# A minibinder against retinoid-binding protein 7

The starting design was an 88-residue minibinder that laid its first two helices against a helix and nearby loops of its target, retinoid-binding protein 7. Every structure and binding outcome described here was computed, not measured.

Target sequence: MPADLSGTWNLLSSDNFEGYMLALGIDFATRKIAKLLKPQKVIEQNGDSFTIQTCSSLRNYLVKFKVGEEFEEDNKGLDNRKCTSLVTWENDKLTCVQRGEKKNRGWSHWIEGDQLHLEMFCEGQVCKQTFQRA

Starting binder: SEREEAIEVLEEVENNPEISARKLYTALVFLVEELARQGLISEDERDRFMREANEIARNAGNYSSDELRRLLKRIIRRLIELLRRSLQ

The binder's first helix met target Lys32, Lys35 and Leu36, and the following loop covered target Phe28. Its second helix ran across target Ile33 and Leu36 toward Leu37, Lys38, Ser57 and Leu58. Each mutant was compared with the baseline, the best design up to that point.

## The two helices and their connecting loop

The first mutant combined Glu12Leu, Phe30Arg, Glu34Asn and Arg37Met. Glu12 had formed salt bridges with target Lys32 and Lys35, and Phe30 had rested on target Ile33 and Leu58. Glu34 had touched target Leu37 and hydrogen-bonded to target Ser57, which Arg37 grazed. The mutant ranked far below the baseline in predicted binding. No reliable pose emerged; lost salt bridges and a charge placed against hydrophobic residues were plausible causes.

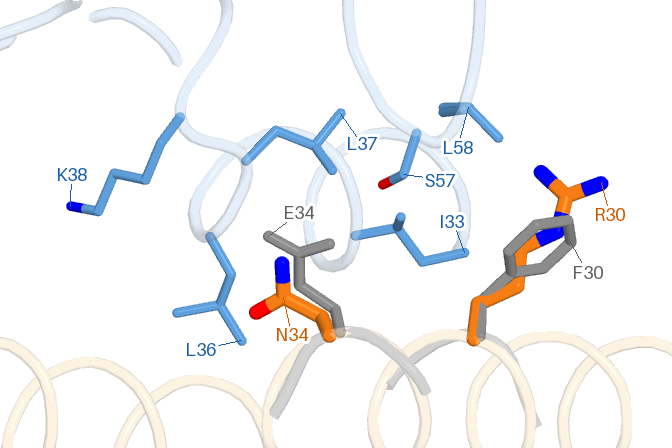
Glu34Asn and Phe30Arg overlaid on the earlier pose near target Ile33, Leu37, Ser57 and Leu58, with old side chains gray, new ones orange and target residues blue. In every panel, a dashed line is a polar contact in that particular model; the description keeps to bonds found in a majority of the models.

Val9Ile, Asn16Val, Ile19Leu and Glu34Leu came together. Val9 had lain against target Lys32, Lys35 and Leu36, Asn16 and Ile19 against target Phe28, and Glu34 against target Leu37 and Ser57. The modelled hold was much looser. The binder could not be placed with confidence, and leucine's inability to hydrogen-bond to target Ser57 was only one possible reason.

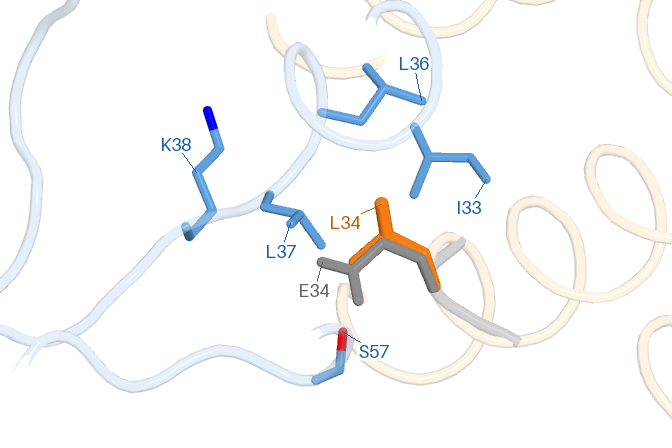
Glu34Leu overlaid on the earlier pose near target Leu36, Leu37 and Ser57.

Glu5Arg and Arg37Leu replaced peripheral residues: Glu5 had brushed target Leu36 and Lys38, and Arg37 target Lys38 and Ser57. Per the model, recognition probably stayed intact, and the baseline was retained. Both new side chains remained marginal, which may explain the tolerance. Binder Glu2 gained a salt bridge to target Lys38, while Val9 lost target Leu36.

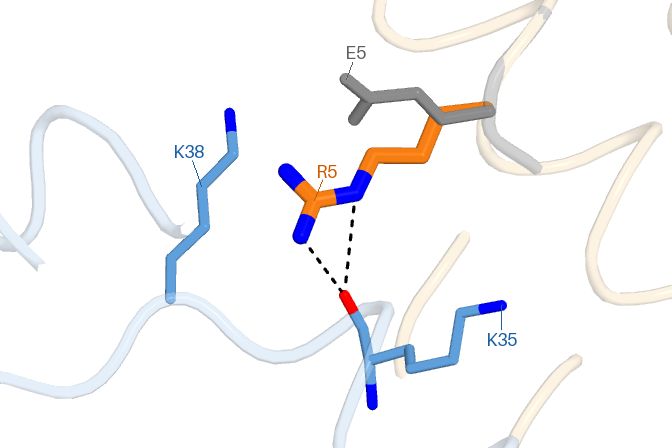
Glu5Arg near target Lys35 and Lys38.

Glu12Met, Asn16Lys, Ile19Thr and Phe30Met altered the partner of target Lys32 and Lys35, the loop over target Phe28, and the ring on target Ile33 and Leu58. This mutant likely ranked far below the baseline as a binder. It had no dependable pose, perhaps because it removed an acid and added a lysine near an already positive surface.

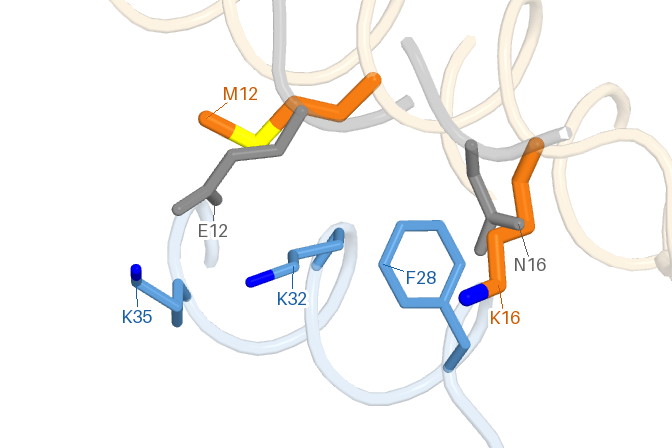
Glu12Met and Asn16Lys near target Phe28, Lys32 and Lys35.

Ala27Gly and Glu34Ile removed a methyl group from beside target Ile33 and a carboxylate from beside target Ser57. The predicted grip was looser. Gly27 hardly reached target Ile33, and Ile34 met target Leu37 and Leu58 without the hydrogen bond. Binder Arg37 bonded to the backbone of target Ser57, but Glu12 lost its bridge to target Lys35. The gains apparently did not cover the losses.

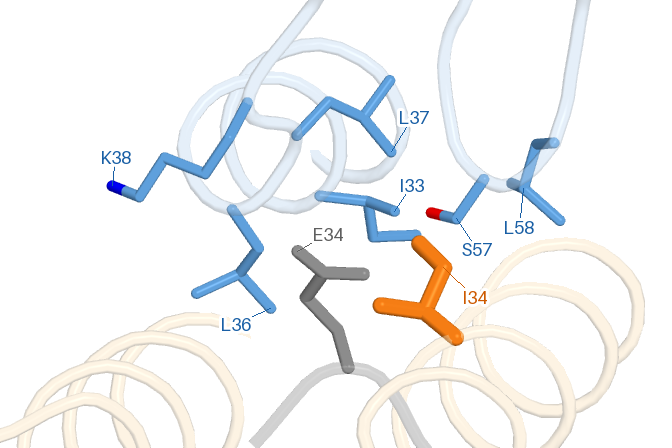
Glu34Ile near target Leu37, Ser57 and Leu58.

Asn16Met and Arg37His changed a loop residue on target Phe28 and a light contact with target Lys38 and Ser57. Recognition was predicted to suffer greatly. Met16 still touched target Phe28, but binder Ile19 no longer did, and His37 only skimmed target Ser57. Methionine may have displaced its loop neighbour, although it was not tested alone.

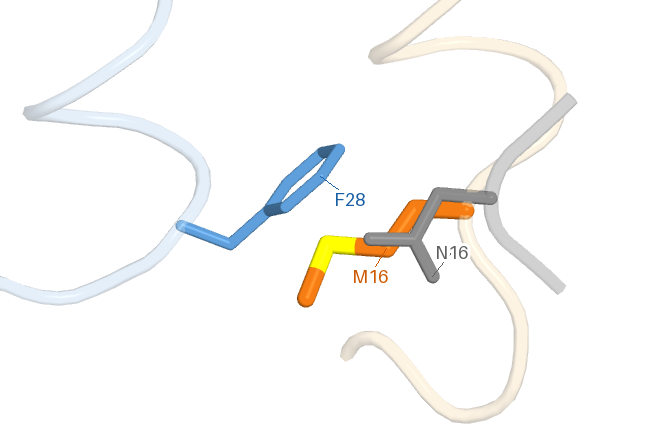
Asn16Met beside target Phe28.

Glu12Asp and Val13Ala shortened side chains that had leaned on target Lys32, with Glu12 also bridging to target Lys35. Computed binding fell far below the baseline, with no convincing pose. Since aspartate kept the charge, reach or hydrophobic bulk probably mattered here.

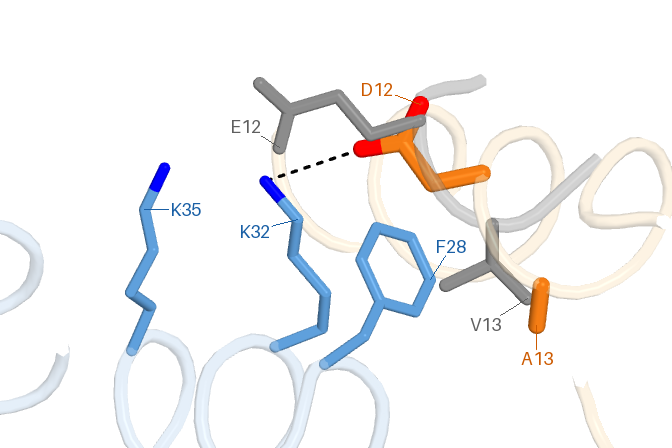
Glu12Asp and Val13Ala near target Phe28, Lys32 and Lys35.

## The face against the target helix

Phe30Gly removed the ring that had rested on target Ile33 and Leu58. The modelled hold was firmer, and this mutant became the baseline. Gly30 scarcely touched target Ile33, but binder Thr26 and Ala27 now reached target Ala29, and binder Leu35 reached target Leu36. Glu12 lost its packing against target Lys32. The ring had probably propped the helices apart, preventing a closer fit elsewhere.

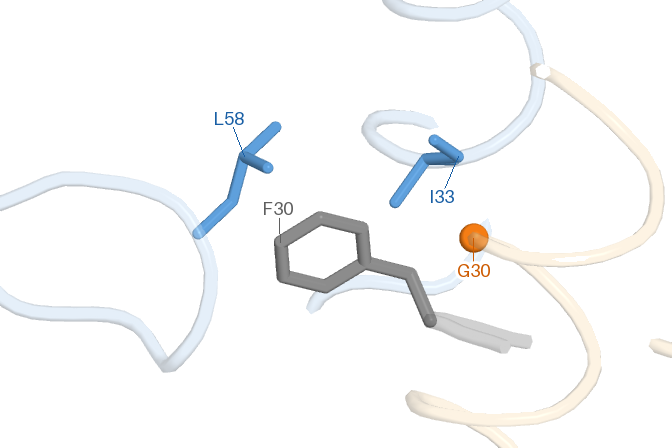
Phe30Gly near target Ile33 and Leu58.

Val13Ile enlarged a residue that now sat against target Phe28 and Lys32. Per the model, it probably impaired recognition. Ile13 kept those partners, but binder Leu35 lost target Leu36, suggesting that even a little extra bulk shifted the binder.

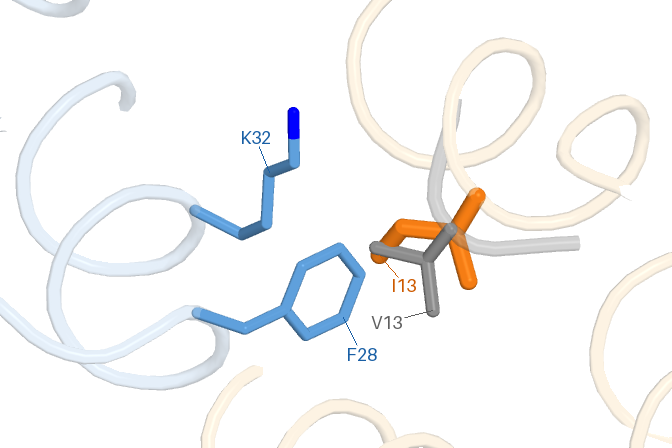
Val13Ile beside target Phe28 and Lys32.

Ala6Ile replaced a residue that by then only grazed target Leu36. The mutant ranked far below the baseline in predicted binding. Ile6 settled on that leucine, Ala27 met target Ile33, and Glu34 and Arg37 bonded to the backbone of target Lys38. However, Val9 and Glu12 lost their contacts with target Lys35. The larger side chain may have levered the first helix out of position.

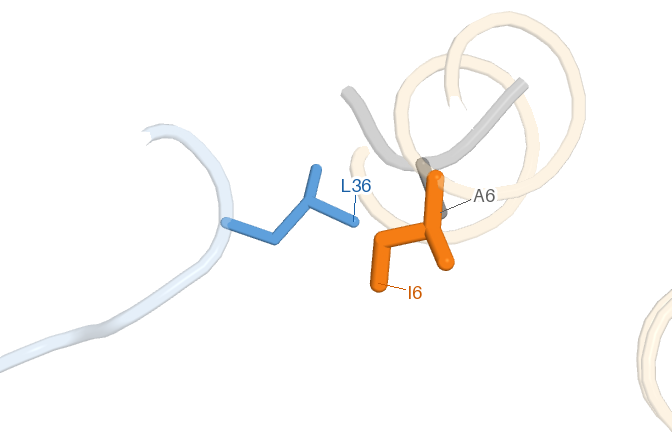
Ala6Ile beside target Leu36.

Val13Tyr, Ala27Asn, Leu31Ala and Glu34Arg spanned both helices. Val13 had touched target Phe28 and Lys32, Ala27 target Phe28 and Ala29, Leu31 target Ile33 and Leu36, and Glu34 target Leu36, Leu37 and Ser57. The expected hold was far looser. With no trustworthy pose, crowding, lost hydrophobic packing and charge reversal all remained possible explanations.

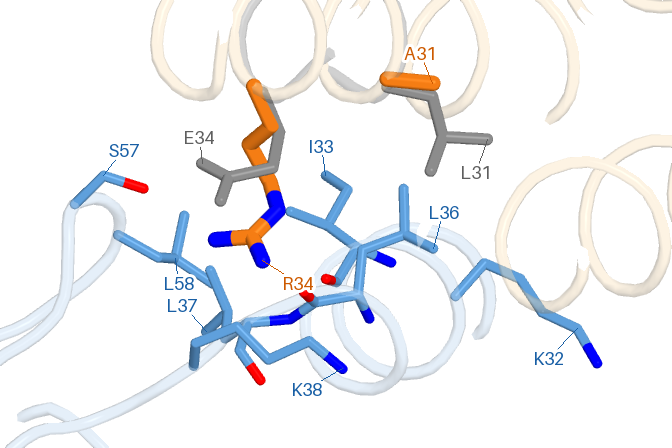
Glu34Arg and Leu31Ala overlaid on the earlier pose near target Ile33, Leu36, Leu37 and Ser57.

## The rim and its surroundings

Asn16Glu and Lys23Gln changed a residue on target Phe28 and one just within reach of target Ala29. Predicted recognition improved, and both were carried forward. Glu16 stayed on target Phe28, while Gln23 brushed target Phe28 and Ala29. The contacts explained little, although a more negative binder may have suited this lysine-rich site.

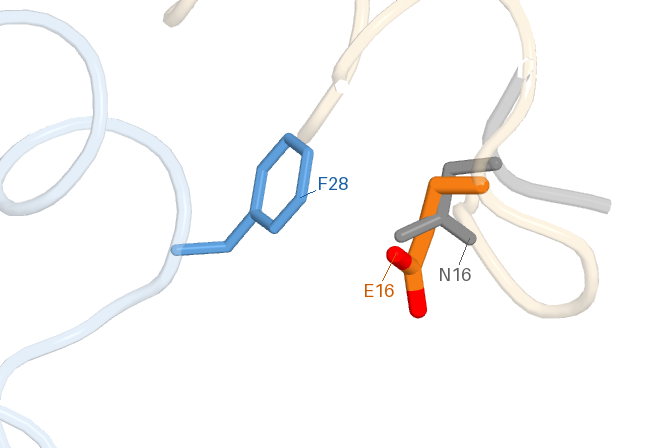
Asn16Glu beside target Phe28.

The next mutant carried Glu5His, Ile19Val, Thr26Ile and Leu87Met. In the baseline, Glu5 had paired with target Lys38, Ile19 had touched target Phe28, Thr26 had touched target Ala29, and Leu87 had made no lasting contact. The mutant likely ranked above the baseline in modelled binding and replaced it. His5 hydrogen-bonded to the backbone of target Lys35, Val19 and Ile26 kept the same partners, and Met87 stayed uninvolved. Binder Glu2 took over the salt bridge to target Lys38, and Gln23 engaged target Asp27 and the Phe28 backbone. These polar contacts may have helped, but no single substitution could be credited.

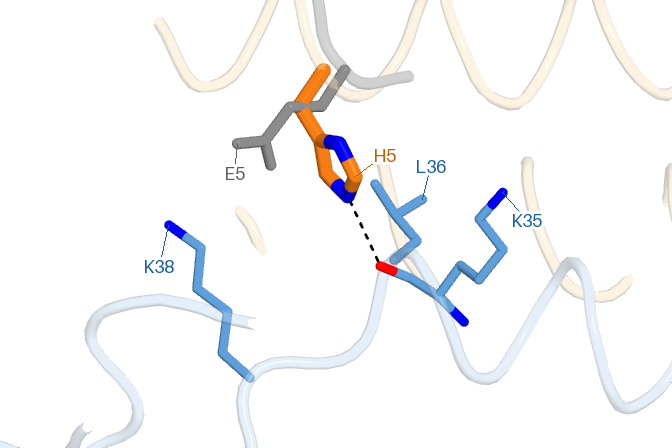
Glu5His near target Lys35, Leu36 and Lys38.

Glu14Lys reversed a charge that had no steady partner on the target. The computed hold was neither firmer nor looser, so the baseline stood. Lys14 also found no partner, suggesting that charge mattered little outside the contact surface.

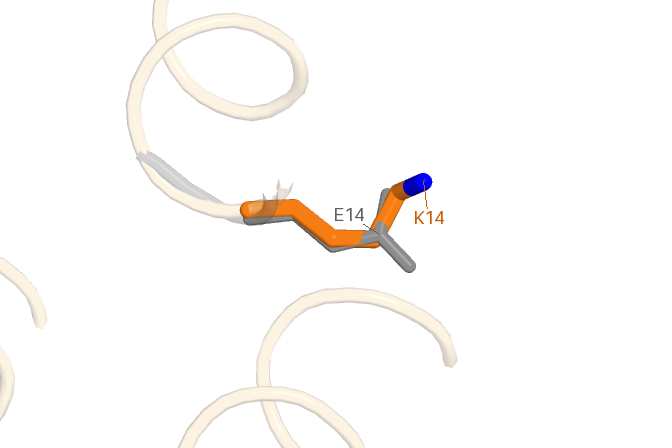
Glu14Lys, with no target residue near enough to draw.

His5Trp, Val13Tyr, Gln23Asn and Gly30Trp were made together. His5 had bonded to target Lys35, and Val13 had lain against target Phe28 and Lys32. Gln23 had hydrogen-bonded to target Asp27 and the backbone of Phe28 and Ala29, while Gly30 had hardly met target Ile33. Per the model, recognition was probably severely impaired. No reliable placement was found, consistent with the earlier signs that binder positions 13 and 30 had little room.

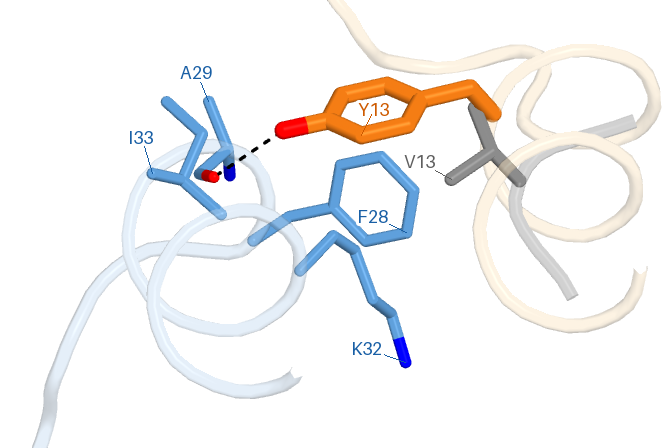
Val13Tyr near target Phe28, Ala29, Lys32 and Ile33.

Arg37Tyr replaced a side chain that now touched and hydrogen-bonded to target Ser57. The mutant ranked alongside the baseline in predicted binding and was not kept. Tyr37 retained the packing without the hydrogen bond, which therefore seemed dispensable.

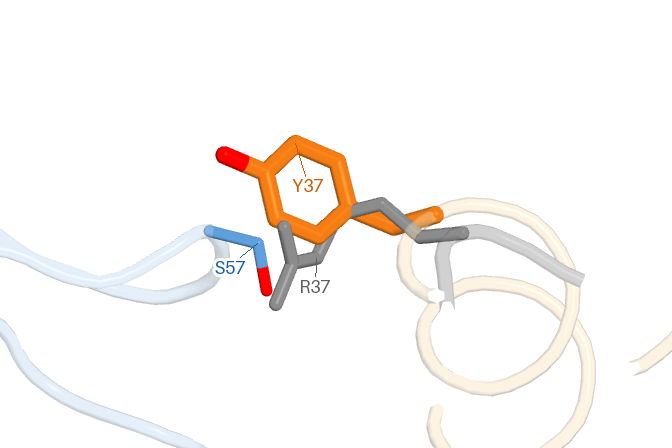
Arg37Tyr beside target Ser57.

## The whole interface

The best design carried Glu5His, Asn16Glu, Ile19Val, Lys23Gln, Thr26Ile, Phe30Gly and Leu87Met. It ranked far above the start in predicted binding, with a confidently modelled interface.

Final binder: SEREHAIEVLEEVENEPEVSARQLYIALVGLVEELARQGLISEDERDRFMREANEIARNAGNYSSDELRRLLKRIIRRLIELLRRSMQ

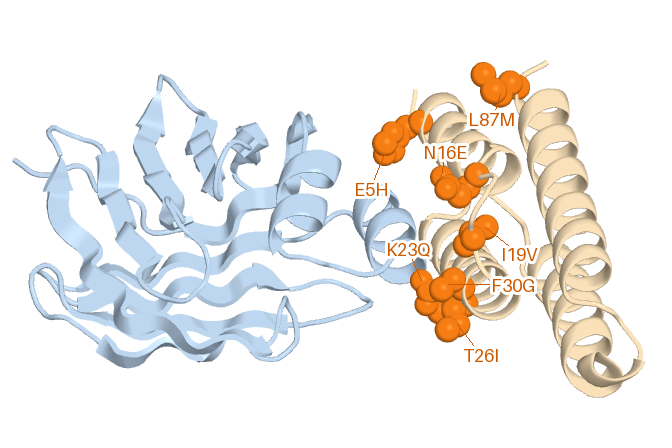
The final complex, with the target pale blue, the binder pale orange and side chains that differ from the start as orange spheres.

The predictions favored a close hydrophobic fit along the target helix: binder Val9 and Val13 at target Lys32, Val13 and Val19 at target Phe28, Ile26 and Ala27 at target Ala29, Leu31 at target Ile33, and Leu31 and Leu35 at target Leu36. Glycine at binder position 30 was the only improvement isolated by a single substitution.

Around that core, they favored acids facing target lysines, with Glu12 at Lys32 and Lys35 and Glu2 at Lys38, along with Glu16 beside target Phe28 and hydrogen-bonding residues at binder positions 5, 23 and 34. Those preferences rested on contacts and combined mutants. Binder positions 14 and 37 tolerated the single substitutions tried. The predictions argued against added bulk at positions 6, 13 and 30, and every mutant that replaced Glu12 or Glu34 fared worse, though neither was changed alone.